# Designing an antibody Fv against a bacterial DUF2442 domain-containing protein

The target, a DUF2442 domain-containing protein from bacteria: MSSRKSTPRTSSSAGTNTFTAEPRAAGIDFTDDTLILRLADGRRLLVPLDWLPRLKNASASDRSRYELIDGGEEIRWPTLDEDLSVPGLLGLPD

The starting Fv, numbered sequentially along each chain: VH: QVQLVQSGAEVKKPGSSVKVSCKASGGSFNFLDLNLSWVRQAPGQGLEWMGGIIPIIDTTNYAQKFQGRVTITADESTSTAYMELSSLRSEDTAVYYCARTTVFGSLDVWGQGTTVTVSS VL: DIQMTQSPSSVSTSVGDRVTITCRASQDIDRLVAWYQQKPGKAPKLLIYDADSLESGVPSRFSGSGSGTDFTLTISTLQPEDFATYYCQQGEKRPWTFGGGTKVDIK

A model of the two together, with the target as the first chain:
Amino acid sequence: MSSRKSTPRTSSSAGTNTFTAEPRAAGIDFTDDTLILRLADGRRLLVPLDWLPRLKNASASDRSRYELIDGGEEIRWPTLDEDLSVPGLLGLPD
Amino acid sequence: QVQLVQSGAEVKKPGSSVKVSCKASGGSFNFLDLNLSWVRQAPGQGLEWMGGIIPIIDTTNYAQKFQGRVTITADESTSTAYMELSSLRSEDTAVYYCARTTVFGSLDVWGQGTTVTVSS
Amino acid sequence: DIQMTQSPSSVSTSVGDRVTITCRASQDIDRLVAWYQQKPGKAPKLLIYDADSLESGVPSRFSGSGSGTDFTLTISTLQPEDFATYYCQQGEKRPWTFGGGTKVDIK
């Protein structure tokens, strides 16, 4: 079984898993109550806007003006002063 | 670049139905990420939104004027959307467009249009 | 439904002129206005979205402004290829609705 050469960023408990890249956003979209996150690896994540109060309470124009930062590891809304970590949305360490 | 290619012109009788296709192609894309709208334009007249589809959550929205007569569907396996308009009348004579809908509610990529003529 | 009142319905003008087209929404639509150019027999082409954002590949002589209910499309120095019909469209509340169009013709 895989020896542990630790990469420092992985600290799984009993078993050993090694991931070499962070998940990245390729884009987002919205419905009335949901943020649709498109990941570069083909996954799609639906995030309730109730979890994201600044986005939920923003105008549709401001909510749609986003930037992908660090190759899509973060999503930034300059007009709302809001940043989201893509690994954080997936429940992963960032 | 995503391109939208529509089916060819149709001549229909009043009371029949028409189904227009809109095939997405070009570049690298996932069809479920393409939000699409259908817009028509009667001869010499302006633009009229009929409805749209958000394929990832399988949701359609229709303008009230067309509710009950229009059905918008999508087939991921062929990357094709469809608009079916039933109970056709002469007033439905128009060019029908499909277009990609952005997060701003704008329509940034358009199909070439499909002329539907309804006459006796 | 949100009505979009576009004016003028037509304008006769010359190459090099400044052209201004306005739209008024029947209720507040924030900045969610798009402007389209359409030539005969062709699909509309997006010029401006979100009131003042220029679509990629669109010449900088086109600009948009406004928020709330009053919006403007400006062509700073009209070129021969700009003779067309122009439409505004609100994207705030379904059904999306369009203005009646402005035909820009050669004088």

All structures and effects described here are computational predictions, and none has been measured in the lab.

## 1. What happens with arginine at position 30 of both chains?

With VH N30R and VL D30R, predicted affinity decreases sharply, so the starting design remains the parent sequence on which changes are made. VH N30 in CDR-H1 originally grazes target R44, while VL D30 in CDR-L1 hydrogen bonds to target S59. The variant cannot be placed reliably on the target, so its contacts are unknown. Extra positive charge may be unwelcome on this arginine-bearing surface, but neither change is tested alone.

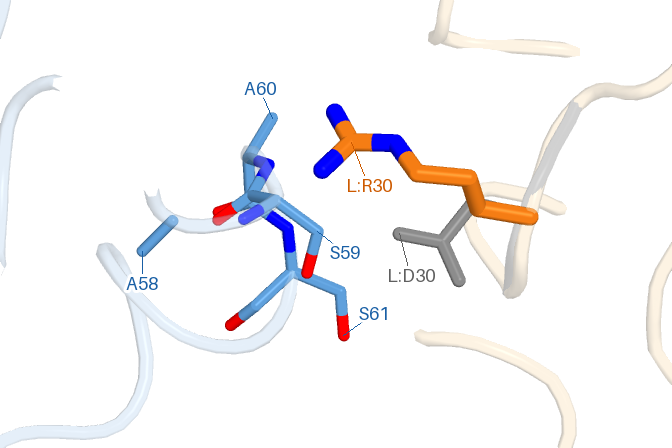
VL D30R, with the variant overlaid on the earlier pose, shows the old side chain in gray, the new one in orange and target A58, S59, A60 and S61 in blue. Dashes in these pictures mark polar contacts in a single prediction; the text follows the consensus of the predictions, so the two can differ.

## 2. How do valine at VH 57 and phenylalanine at VL 53 fare together?

VH I57V with VL S53F gives a better predicted binder, which becomes the parent sequence. In CDR-H2, the isoleucine packs against target T31, whereas the shorter valine lightly touches target T31, I36 and L46. In CDR-L2, a serine hydrogen bond to target R65 gives way to packing by the phenylalanine, and VL D50 stops packing on that arginine. Aromatic rings often sit well against arginine, but the gain could come from either change or both.

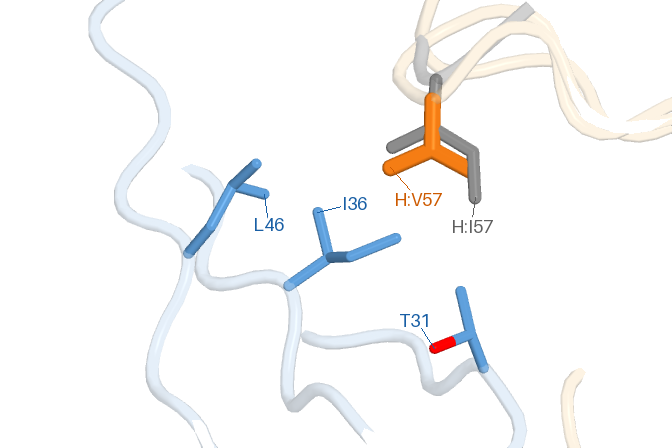
VH I57V is shown with target T31, I36 and L46.

## 3. What does asparagine do at VH 103?

VH V103N increases predicted affinity and is carried forward. The valine, in CDR-H3, packs on target D29 and S64 and forms a backbone hydrogen bond with S64. Asparagine keeps that bond and the D29 packing, and adds hydrogen bonds to D29 and to the backbone of target I28 and F30. Its amide can both donate and accept, which probably suits the available backbone groups of this strand. Meanwhile, VH N35 gives up its bond to target D29, and VH F104 gains packing on target S61.

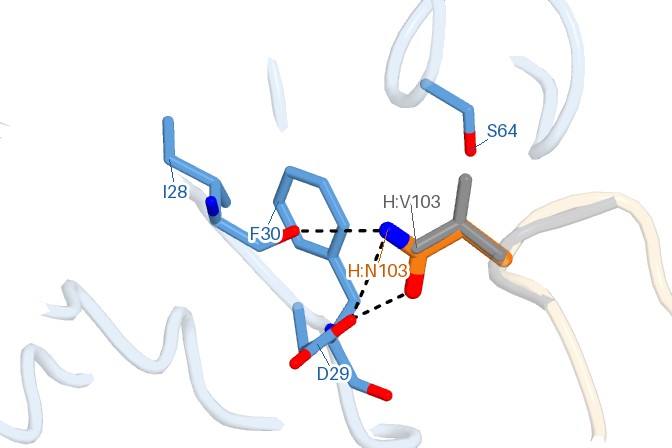
VH V103N is shown with target I28, D29, F30 and S64, with the old binder overlaid on the new pose.

## 4. What about phenylalanine at VL 54?

VL L54F leaves predicted affinity essentially unchanged, and the parent sequence keeps its leucine. Although the position belongs to CDR-L2, neither side chain makes lasting contact with the target, so the ring apparently has nothing to work with.

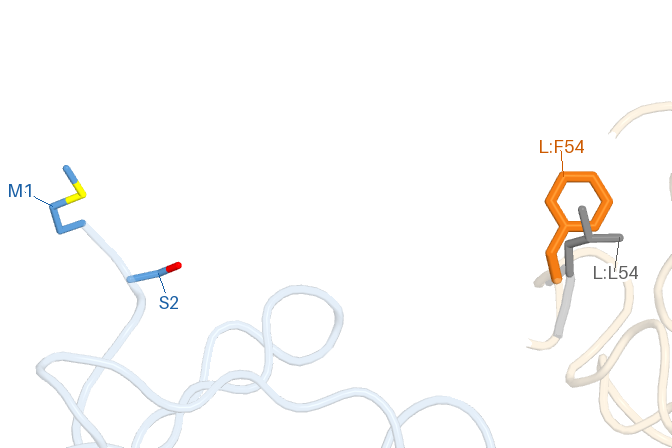
VL L54F is shown with target M1 and S2.

## 5. How does tyrosine compare with phenylalanine at VL 53?

VL F53Y is about as good a predicted binder as the parent sequence and is not adopted. Tyrosine packs on target R65 as phenylalanine does, and also hydrogen bonds to it. The new bond may merely replace one that the arginine could make with water.

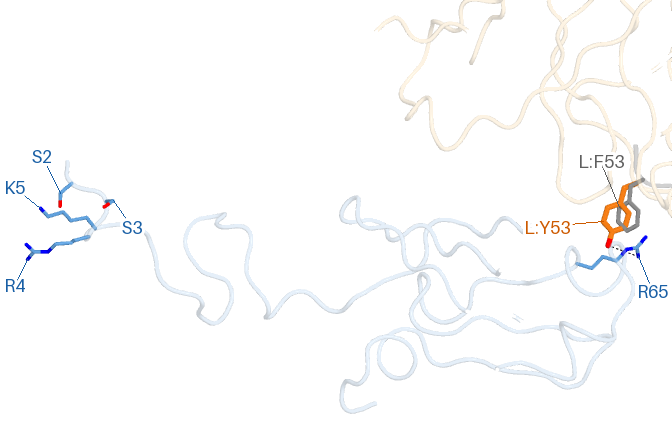
VL F53Y is shown with target R65 and the target's N-terminal S2, S3, R4 and K5.

## 6. What do two glutamines do in CDR-H1?

With VH N30Q/D33Q, predicted affinity decreases steeply, and the pair is dropped. In the parent sequence, VH N30 only brushes target R44, but VH D33 packs on target R38 and forms salt bridges with both R38 and R44. The variant has no dependable pose to inspect. Losing the negative charge at VH 33 is a plausible cause, though this variant cannot separate the two changes.

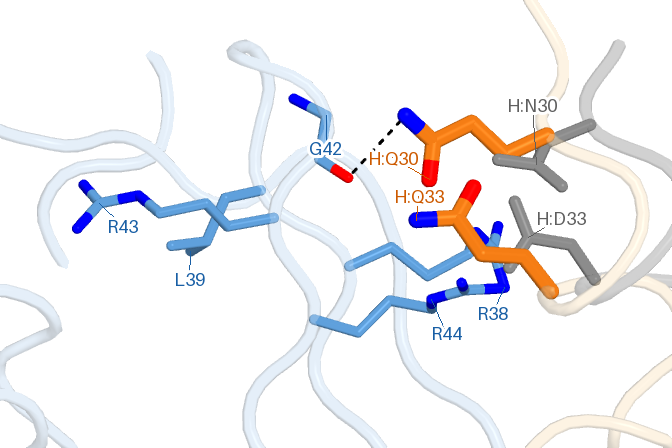
VH N30Q/D33Q is shown with target R38, L39, G42, R43 and R44.

## 7. What does glutamine at VH 30 do alone?

VH N30Q makes no real difference to predicted affinity, so asparagine stays. The longer glutamine turns a glancing contact with target R44 into packing and a hydrogen bond, with no evident benefit. Since this change is tolerated, the previous loss probably stems from VH D33Q, alone or in combination with it.

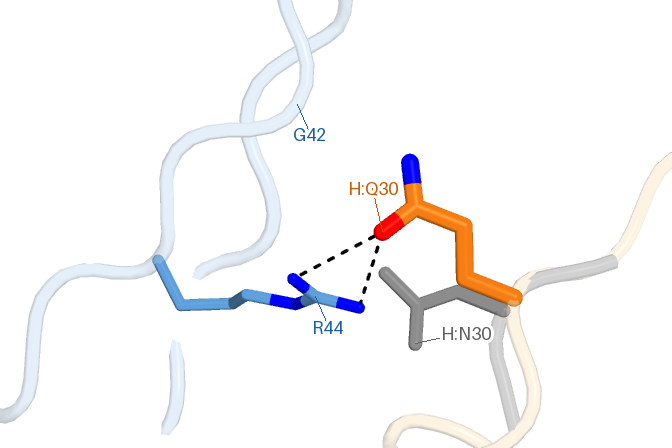
VH N30Q is shown with target G42 and R44.

## 8. What happens with histidine at VH 105?

VH G105H yields a better predicted binder and joins the parent sequence. The CDR-H3 glycine has no persistent target contact, and the histidine only skims A60 on the target's helix. Elsewhere, VL D50 gains packing on target S61, while VH D33 comes close to the similarly charged target D29. These contacts do not readily explain the gain. Replacing a flexible glycine may steady the loop that carries VH N103 and F104.

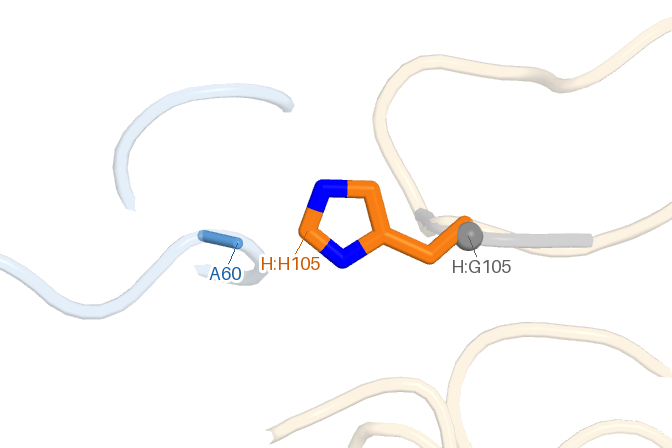
VH G105H is shown with target A60.

## 9. What does proline do at VL 50?

VL D50P is a far poorer predicted binder and is discarded. The CDR-L2 aspartate packs on target S61 and hydrogen bonds to it, whereas proline holds no steady contact. The whole pose moves, and VH N103 loses its bonds to target D29 and the F30 backbone. New contacts, including VH F104 on target Y66, do not compensate. The cause could be the missing carboxylate, proline's constraint on the backbone, or both.

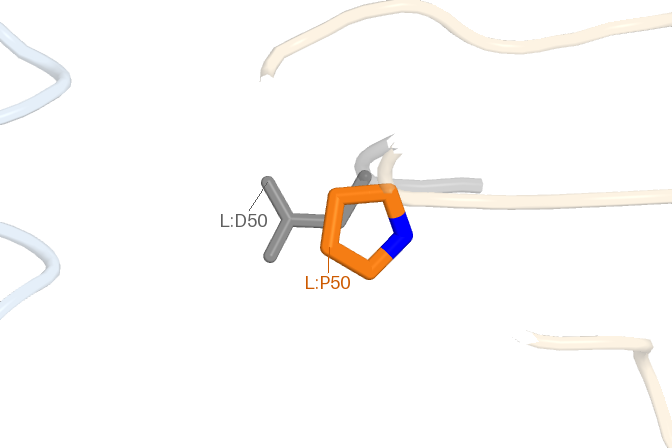
VL D50P is shown with the old binder overlaid on the new pose and no target residue near enough to draw.

## 10. How does tryptophan fare at VH 104?

VH F104W decreases predicted affinity, so phenylalanine is retained. From CDR-H3, the phenylalanine packs across target S61, S64 and R65, but tryptophan keeps only the S64 contact. The larger ring system seems to fit poorly against the helix and the loop that follows it.

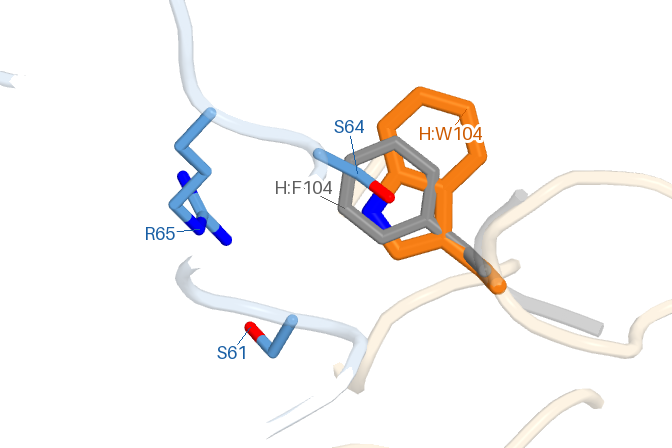
VH F104W is shown with target S61, S64 and R65.

## 11. What follows from tyrosine at VL 31?

With VL R31Y, the Fv is a poorer predicted binder, and the arginine stays. That CDR-L1 arginine lies near target R65, so removing its charge might be expected to relieve repulsion. Yet tyrosine makes only faint contact with target S61 and R65, the binder shifts, and VH N103 loses its bonds to target D29 and the F30 backbone. The disturbance at CDR-H3 may outweigh any local relief.

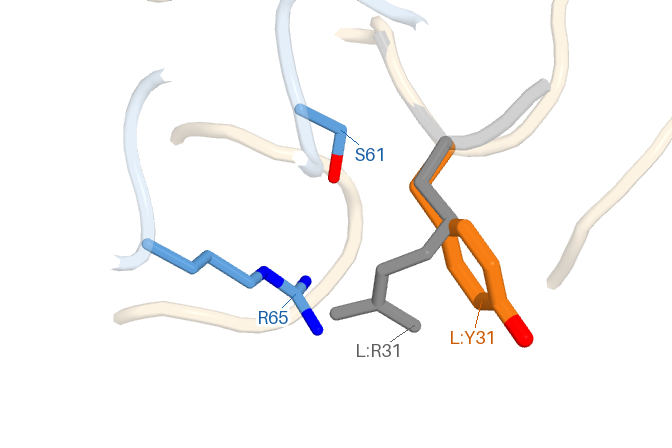
VL R31Y is shown with target S61 and R65.

## 12. How does isoleucine compare with asparagine at VH 103?

After VH N103I, predicted affinity is roughly level, and the parent sequence keeps asparagine. Isoleucine gives up the amide's hydrogen bonds but packs on target I28, D29, F30, S64 and Y66, preserving the backbone bond to S64. VH N35 regains its bond to target D29, and VL R31 bonds to target S61 and forms a salt bridge with target D62, while VH F104 and VL D50 stop packing on S61.

Polar and nonpolar side chains can evidently both serve here. Asparagine and isoleucine each reach target I28 and F30, which may be what the original valine lacks.

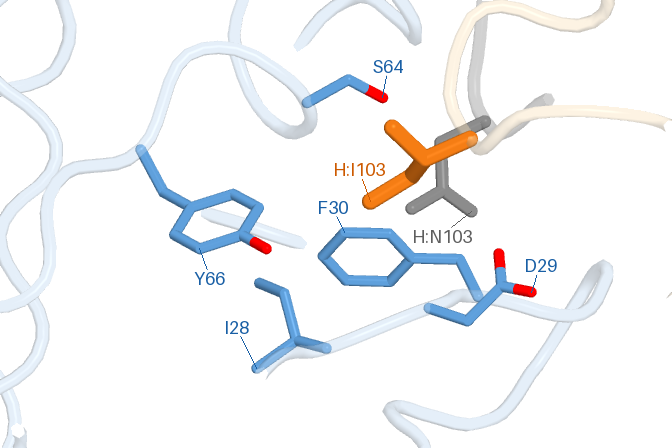
VH N103I is shown with target I28, D29, F30, S64 and Y66.

## 13. What do glycine at VH 33 and leucine at VH 56 do together?

VH D33G/I56L decreases predicted affinity and is not kept. Glycine loses the aspartate's packing on target R38 and its salt bridge to target R44, which it now scarcely reaches. In CDR-H2, leucine still packs on target I36 but lacks the isoleucine's contact with R44. VH N103 also loses its bond to target D29. Both changes loosen the hold on R44, and new packing there by VH N30 apparently falls short. Neither change can take the blame alone.

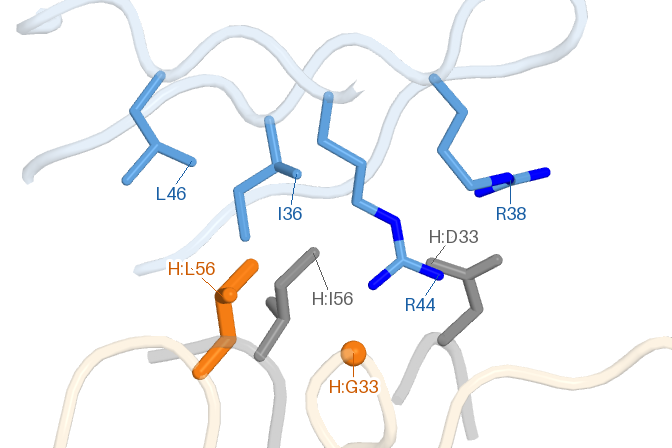
VH D33G/I56L is shown with target I36, R38, R44 and L46.

## 14. What about lysine at VL 53?

VL F53K makes a poorer predicted binder, leaving the parent sequence as it is. The packing on target R65 disappears, and lysine finds no stable partner. VH N103 also loses its bond to the target F30 backbone, and VH F104 stops packing on target S61. A positive charge beside R65 is a likely liability.

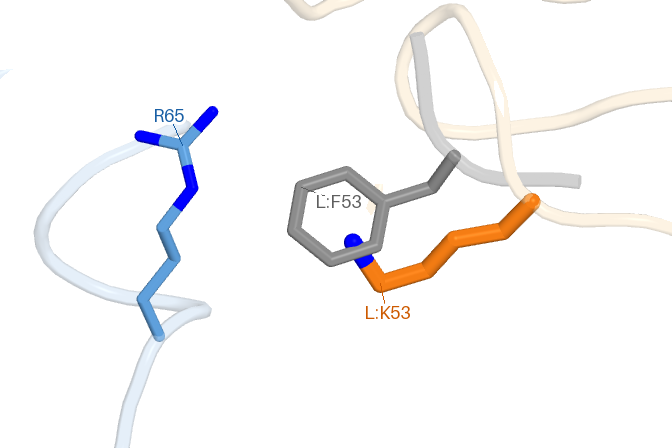
VL F53K is shown with target R65.

## 15. What happens with tyrosine at VH 103?

With VH N103Y, predicted affinity decreases by a wide margin, and the change is set aside. Tyrosine packs only on target Y66, abandoning asparagine's bonds to target I28, D29, F30 and S64. The binder settles differently, and VH F104 comes away from target S61 and R65. A site that accepts asparagine and isoleucine probably has too little room for this ring.

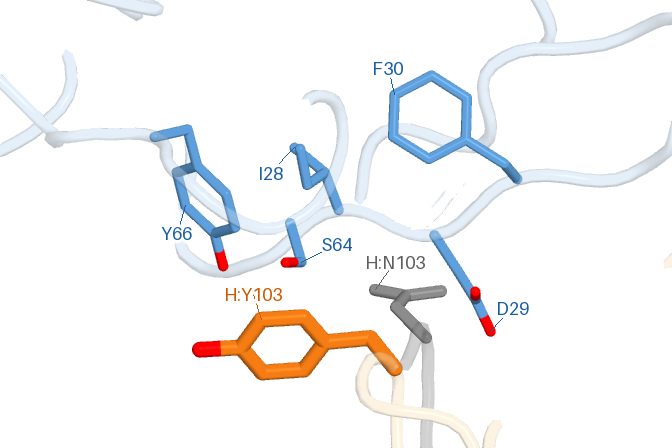
VH N103Y is shown with target I28, D29, F30, S64 and Y66.

## 16. What does serine do at VH 33?

VH D33S is a poorer predicted binder, so aspartate remains. Serine removes the like-charge pairing with target D29, but also the packing on target R38 and the salt bridge to target R44. It merely brushes these residues and target I36, and VH N103 loses its bond to D29. Every variant lacking this aspartate fares worse, suggesting that its hold on the arginines outweighs any repulsion from D29.

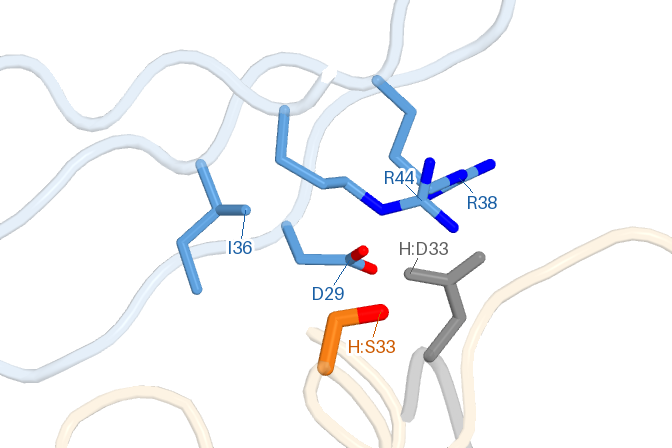
VH D33S is shown with target D29, I36, R38 and R44.

## 17. How does glycine fare at VL 53?

VL F53G leaves predicted affinity about where it was and is not adopted. Glycine has no lasting target contact, so the ring's packing on target R65 appears dispensable. This suggests that lysine's problem is its charge more than the missing ring. It also cautions against crediting phenylalanine for the gain in variant 2.

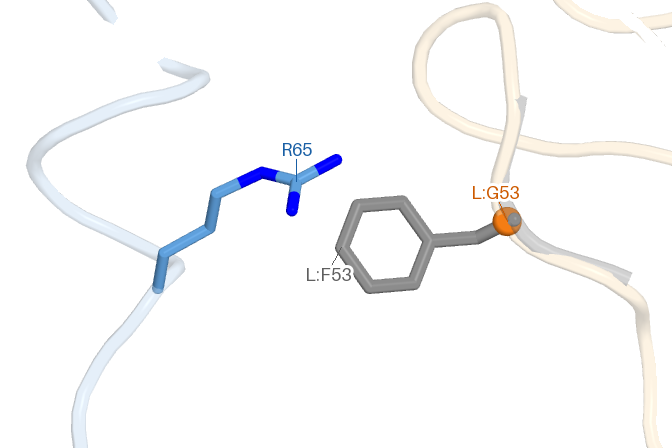
VL F53G is shown with target R65.

## The resulting design

The best design carries VH I57V/V103N/G105H and VL S53F. It is a far better predicted binder than the starting Fv, and its interface is modelled with confidence.

Its sequence is: VH: QVQLVQSGAEVKKPGSSVKVSCKASGGSFNFLDLNLSWVRQAPGQGLEWMGGIIPIVDTTNYAQKFQGRVTITADESTSTAYMELSSLRSEDTAVYYCARTTNFHSLDVWGQGTTVTVSS VL: DIQMTQSPSSVSTSVGDRVTITCRASQDIDRLVAWYQQKPGKAPKLLIYDADFLESGVPSRFSGSGSGTDFTLTISTLQPEDFATYYCQQGEKRPWTFGGGTKVDIK

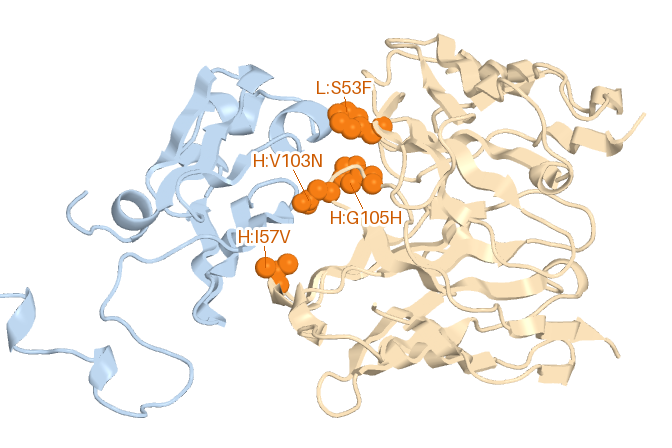
The final complex shows the target in pale blue, the binder in pale orange and the side chains that differ from the start as orange spheres.

## What this target wants from a binder

The predictions favor a CDR-H3 that links the target's I28–F30 strand to its helix around S64. VH 103 works best with a medium-sized side chain, either asparagine for hydrogen bonds or isoleucine for packing. Phenylalanine at VH 104 covers target S61, S64 and R65, and histidine is preferred to glycine at VH 105, possibly for its effect on the loop.

On either side, the predictions favor aspartates: VH D33 against target R38 and R44, and VL D50 against target S61. Arginine is preferred to tyrosine at VL 31. Hydrophobic VH I54, I56 and V57 pack on target T31, I36, R44 and L46, while VL L32 rests on the helix and VL R94 pairs with target D32, though none of these is tested alone.

There is more freedom at VL 53, where phenylalanine, tyrosine and glycine perform alike, and the conservative changes at VH 30 and VL 54 are tolerated. The predictions argue against larger rings at VH 103 and 104, a neutral residue at VH 33, proline at VL 50, lysine at VL 53, and arginines placed together at VH 30 and VL 30.